Substitutions in a minibinder against the PtsGHI operon antiterminator

The target is the PtsGHI operon antiterminator from Eubacteriales, or possibly one domain of it.

Target sequence: MYCVKKVLNNNAVLAVDLRRKEEVIFLGKGVGFNKKVNQPFEDPKSVKKYHLQKETSKGPSDKLISAVDPVYLEIANDIIRLSEEKFKAVDTNILLPLADHIAFSIVRMNSRMDLSNPFSEDIRLLFEEEYAIAKKGREIIRERTGYSIPDDEVSYITLYIHSALSDTQVSQSLKIPVIIRESIERIEKECGVRIDMGSFAYNRLLYHIKCMMARVHNNEKLNSDMIEFTKEKCAYAFEVAGEICEKLSRELGEPFTEKEVSYLALHIERIRSA

Starting binder sequence: MEREERERAREEARELQGALYEIYDRAMKIILGLLASGKEDKDVLLELFDEVKRAYFRVKRAIVRLEEELE

Predicted starting complex, target first:
Amino acid sequence: MYCVKKVLNNNAVLAVDLRRKEEVIFLGKGVGFNKKVNQPFEDPKSVKKYHLQKETSKGPSDKLISAVDPVYLEIANDIIRLSEEKFKAVDTNILLPLADHIAFSIVRMNSRMDLSNPFSEDIRLLFEEEYAIAKKGREIIRERTGYSIPDDEVSYITLYIHSALSDTQVSQSLKIPVIIRESIERIEKECGVRIDMGSFAYNRLLYHIKCMMARVHNNEKLNSDMIEFTKEKCAYAFEVAGEICEKLSRELGEPFTEKEVSYLALHIERIRSA
Amino acid sequence: MEREERERAREEARELQGALYEIYDRAMKIILGLLASGKEDKDVLLELFDEVKRAYFRVKRAIVRLEEELE
């Protein structure tokens, strides 16, 4: 049983769950039609609902909802629903931060202020499925607002989607491309080569590290003899790979196997020998 | 409070939201730039990213509350 707190528009209603005493937002076509403040209603079941989290002990979250034009809540809801079609579990707590970010993107465009995201290419390559959804989000934004957000904004939306897949904040999603760039810079330094962003070599390293971090278990047949050969004949590359993997392991909370280290070492050795 | 004074205060509160966006945007650009440089402690910068975002939302809530009291 819910009670209407505010009708945001025909498609958005802020309500209170009377049993839990929690604020809930309902998003769906027509959910606000003919509803009035303080009106009781039952769960419509067919409409997406979002339980709002208290930010601090000092303030209700309904104040922040009032600051976001409901159109951006609807857009964020559409992006979340697209994500739910693709991924099994999506943390819907990104609704408000994502909606606020999208609104902010429009403000930047109106002010001729560019968002610069120096990690945009890394994000596109690392989070391909999330990026595809974010591109659909660009079309939804264009249809509802008339603005077509640039690629740097698409990459930021990608981070929000990715953060929702693992119960983390956007800052933690940024950690992945930062670590990979640091790893590639370490390889550049140790090999005395330049690995330009967007080059074939850069993208190949980035994709390999991505697969390692996703723990893609390969049926590859790198046996113990091949691992020991790598350690003996590519000792420097193995040491560099080991240090990179140790750093990645600390950030991910899981160790990498000698097989995984050996594969990275072989890639580093090819770069060194080129 | 006089009606004219209330209306001016409401307009100033709206302008404060714009100013808040600008401060937030500049802070985030600095943090992202430092992360990209690779010369600074990334854990500190990511914590600052979160702190700036939390501060942004906290101030935004206060401004929204102020606007509602002025209506």

Every structure and outcome here is computed, and none comes from a binding measurement.

Round 1 makes D50T in the binder's second helix. It is predicted to reduce affinity, so the starting design remains the template, the best design so far. D50 hydrogen bonds to the target's S171, whereas the variant has no reliable bound pose. Threonine is uncharged and less suited to helices, and either property could matter.

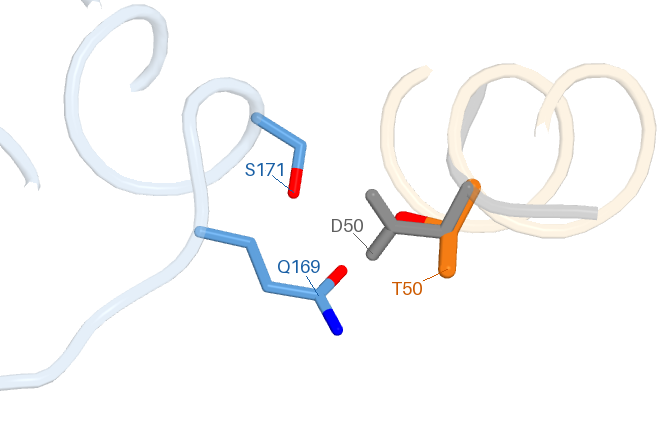
D50T laid onto the template's pose near target Q169 and S171, with the old side chain gray, the new one orange and target residues blue. The close-ups each come from a single predicted structure, whose polar contacts are dashed; only those that persist from model to model count as bonds in the text.

Round 2 tries L46T. The model suggests that it leaves affinity far lower than before. L46, also in the second helix, lies against target S171 and K175, and the variant cannot be placed with confidence. Shorter, more polar threonine probably cannot cover the surface that leucine does.

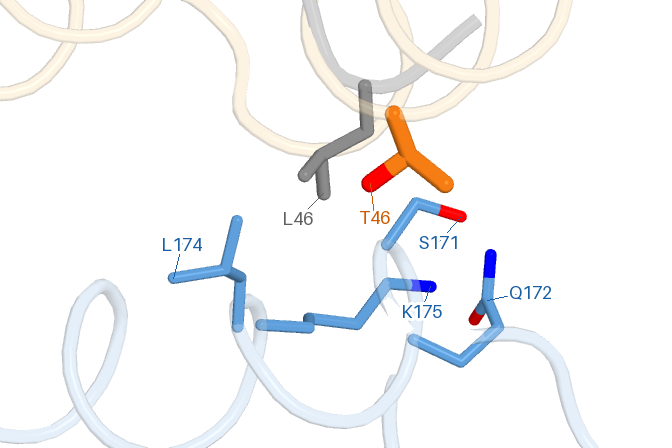
L46T laid onto the template's pose, with target S171, Q172, L174 and K175.

Round 3 tests D50Q. The change seems to hurt predicted binding badly, and the pose is again uncertain. Glutamine suits helices and can hydrogen bond, yet it does not stand in for aspartate. Taken with threonine, this suggests that target S171 prefers a short, negatively charged partner.

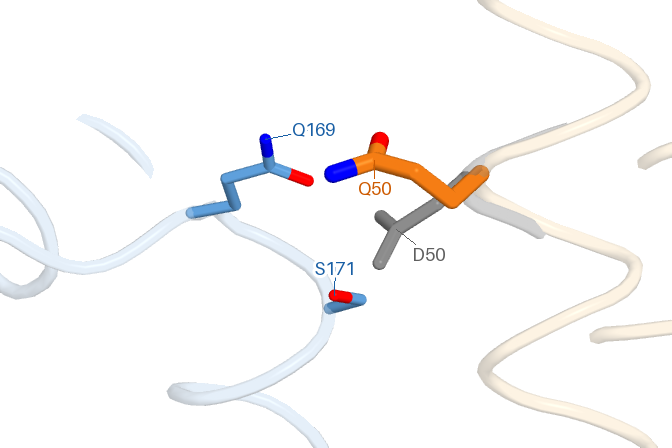
D50Q laid onto the template's pose, beside target Q169 and S171.

Round 4 makes R61K. Against the template, the variant roughly ties on predicted affinity and is not kept. Both side chains rest on target L64 from the second helix, and lysine adds a salt bridge to target D62. Either long, positive residue appears to serve, and the added charge pair brings no evident gain.

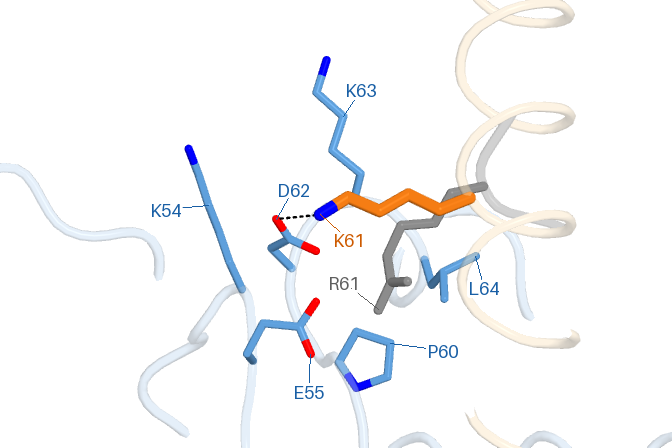
R61K with nearby target residues, including D62, K63 and L64.

Round 5 tries F49P. Should it be made, recognition of the target is expected to deteriorate sharply. F49 sits against target V170, S171 and L174, and with proline no dependable pose emerges. Proline removes the aromatic ring and also lacks the backbone NH that the second helix needs, so lost packing and a distorted helix are both plausible causes.

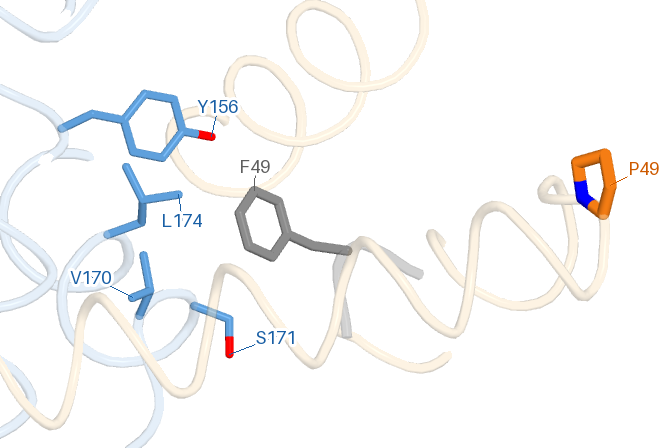
F49P laid onto the template's pose, with target Y156, V170, S171 and L174.

Round 6 tests E68D, near the end of the second helix. The variant, modelled with the target, is seemingly a stronger binder and becomes the template. E68 forms a salt bridge with target K63, while the shorter aspartate keeps the charge but only grazes that lysine. These contacts do not explain the gain.

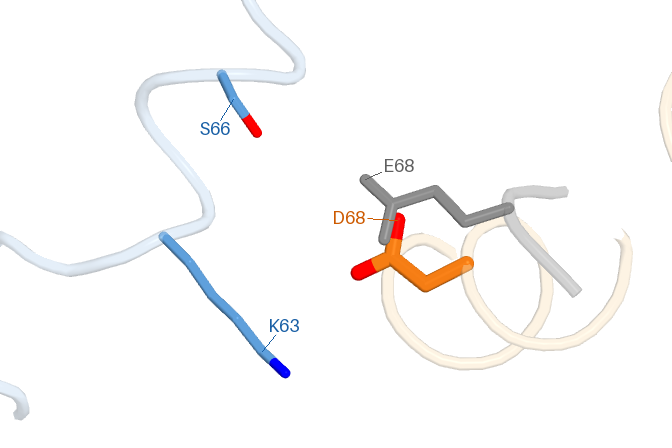
E68D beside target K63 and S66.

Round 7 makes K42I. It is predicted to reduce affinity greatly. K42, early in the second helix, lays its carbon chain against target V178, I179 and E182 and forms salt bridges with E182 and E251, despite the target's positive K247 nearby. The variant has no trustworthy pose. Isoleucine offers a nonpolar surface but no charge, which probably leaves those glutamates without their partner.

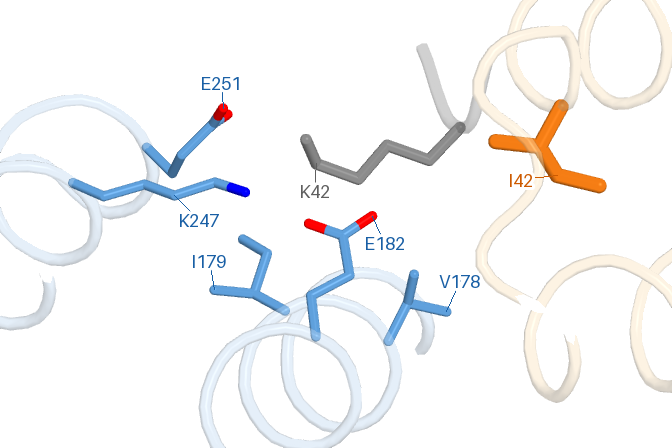
K42I laid onto the template's pose, with target V178, I179, E182, K247 and E251.

Round 8 combines Y21R/L32S/K42I. The model suggests that the combination leaves affinity far below the template's, with no clear binding arrangement. In the template's first helix, Y21 rests against target F104 and R108 and hydrogen bonds to the latter, while L32 meets target P118 and L174. Serine would give up nonpolar bulk, but K42I alone already produces a large predicted loss, so the other two substitutions cannot be judged here.

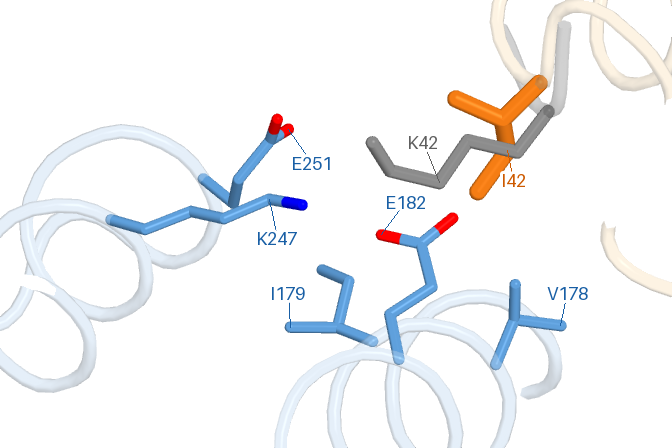
K42I from round 8 laid onto the template's pose, near target V178, I179, E182, K247 and E251.

Round 9 tries R54K. The change seems to do little or nothing to predicted binding, and the template stands. Neither arginine nor lysine at this second-helix position keeps a lasting contact with the target, which fits an indifference to the swap.

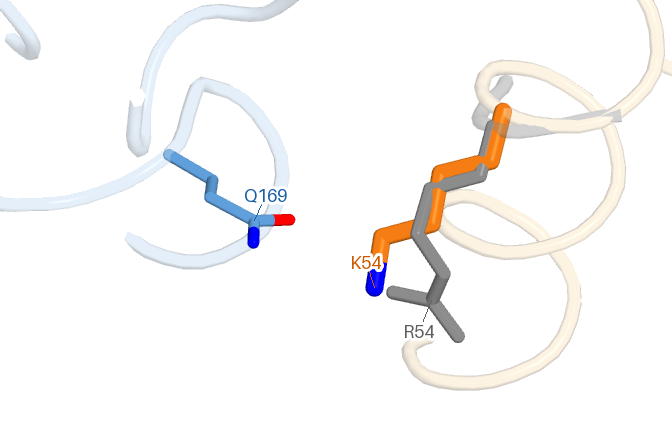
R54K with target Q169.

Round 10 tests Y21R alone. Against the template, the variant wins on predicted affinity and is carried forward with E68D. Arginine keeps tyrosine's contact with target F104 and trades the hydrogen bond to R108 for a salt bridge with target D100 and a hydrogen bond to H101. The new pairing apparently outweighs both the like charge of nearby R108 and the loss of binder K53's hydrogen bond to target Y160. A substitution from a losing combination can therefore still be useful.

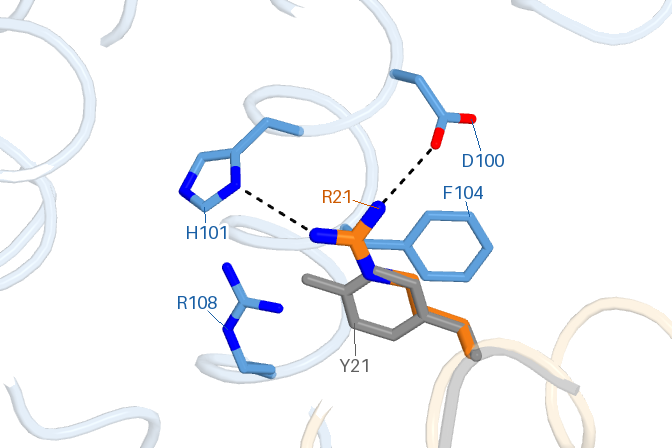
Y21R among target D100, H101, F104 and R108.

Round 11 combines F49E/R54S/K60D, all in the second helix. Should they be made together, recognition is expected to deteriorate severely, and the model finds no convincing pose. F49E puts a charge where the ring meets the nonpolar V170 and L174 of the target. K60D shortens a side chain that rests on target L64 and reverses the charge that pairs with target D100. R54 has no persistent contact to lose. The first two explanations are chemically reasonable, but no substitution is isolated.

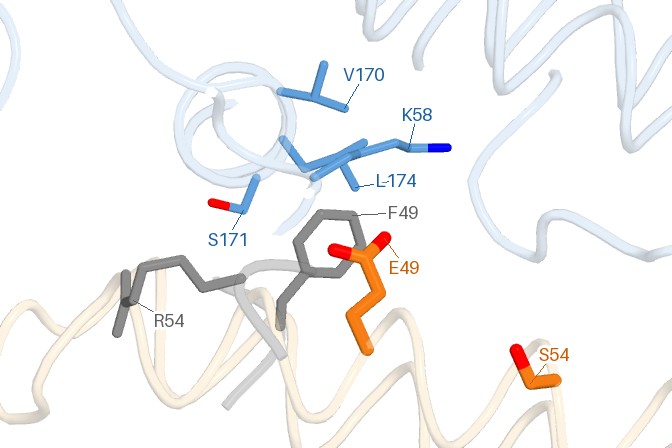
F49E and R54S, with target K58, V170, S171 and L174.

Round 12 makes G18F/M28L/R54K. The modelled variant is seemingly a stronger binder, and all three substitutions enter the template. In the first helix, G18 only brushes target F104, whereas phenylalanine settles against both F104 and V107. L28 lightly touches target L115, where methionine had no regular contact, and position 54 stays unengaged. Elsewhere, binder K29 gains a salt bridge with target D114, binder L32 and R65 gain contacts with target F119 and K63 respectively, and binder D43 loses a salt bridge with target K175. Covering a nonpolar patch with the new ring is an attractive explanation, and R54K was neutral earlier, but the credit belongs to the set.

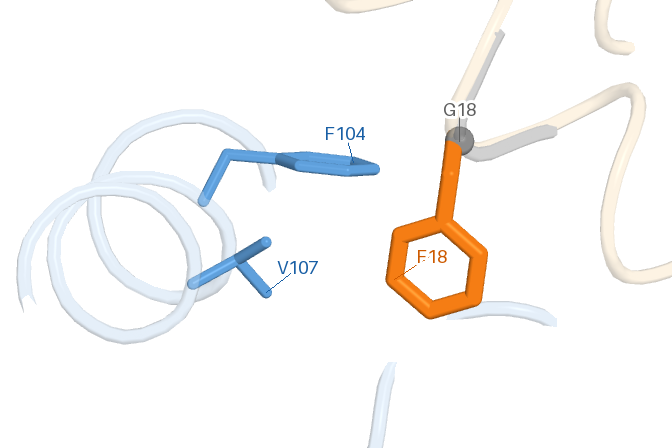
G18F beside target F104 and V107.

Round 13 tries L32S/K42I/V64L. The combination is predicted to reduce affinity greatly, and its placement is unreliable. In this template L32 nestles among target P118, F119, Y156 and L174, a largely nonpolar cluster that small, polar serine would probably fill poorly. V64 touches target K63 and A67 from late in the second helix. Because K42I again removes the charge facing target E182 and E251, neither L32S nor V64L can be assigned a cost.

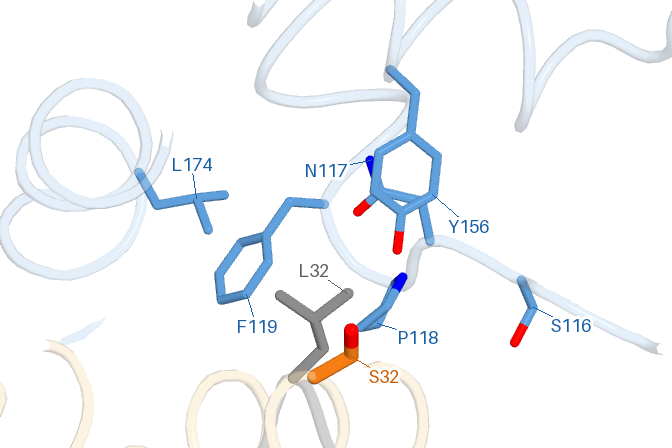
L32S laid onto the template's pose, with target residues including P118, F119, Y156 and L174.

Round 14 tests K42I/V64L/R65E. The model suggests that these leave affinity lower than before, though less drastically than in round 13, and the template is retained. I42 still touches target V178 but lacks lysine's salt bridges to E182 and E251. Binder L64 keeps valine's contacts with target K63 and A67 and also reaches the target's L64. E65, like R65, rests on target K63, and binder D43 regains its salt bridge with target K175. The missing lysine is the likeliest cause of the loss, given its effect alone, and the added contacts do not appear to compensate.

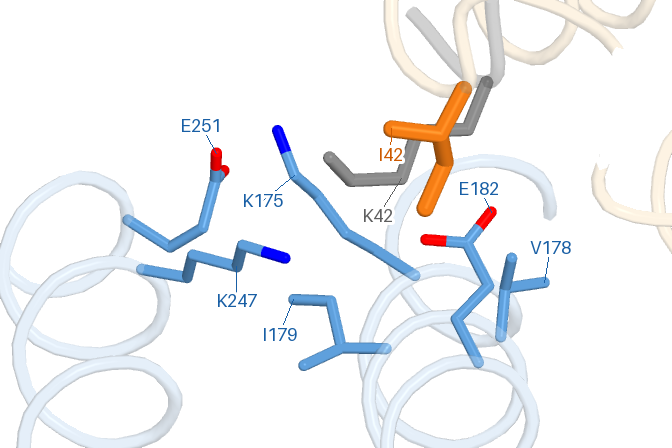
K42I from round 14, with target K175, V178, I179, E182, K247 and E251.

The best design overall is the round 12 template, G18F/Y21R/M28L/R54K/E68D. It is predicted to bind far better than the starting design, and its interface is modelled with confidence.

Final binder sequence: MEREERERAREEARELQFALREIYDRALKIILGLLASGKEDKDVLLELFDEVKKAYFRVKRAIVRLEDELE

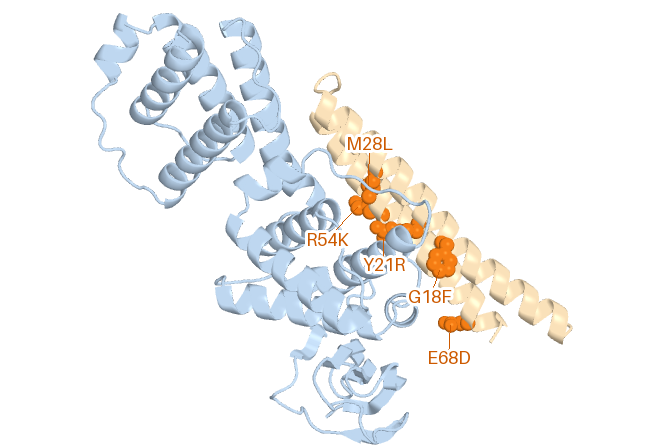
The final complex, with the target pale blue, the binder pale orange and side chains that differ from the start as orange spheres.

For this target, the predictions favor nonpolar packing combined with well-placed charges. On the binder's second helix, single substitutions support lysine at 42 for target E182 and E251, leucine at 46 against S171 and K175, and aspartate at 50 for S171. They also support keeping phenylalanine at 49 against target V170 and L174, although only disruptive replacements were tried. Aspartate beats glutamate at 68 for unclear reasons, and in the final model it does form a salt bridge with target K63. Binder positions 54 and 61 accept either arginine or lysine.

On the first helix, the predictions favor arginine at 21, reaching target D100 and H101 across F104. Phenylalanine at 18, against target F104 and V107, and leucine at 28 are supported only as part of a group. Binder L32, L35 and A36 cover the nonpolar surface around target P118 and F119, while binder D25, K29 and K60 pair with target R108, D114 and D100 respectively. The case for these rests mainly on their modelled contacts, since none is changed alone.

The predictions argue against trading the charge at binder position 42 for isoleucine, putting threonine at 46, using a neutral polar residue at 50, or placing proline at 49. Serine at 32 and acidic residues at 49 or 60 also look unfavorable, though they appear only in combinations.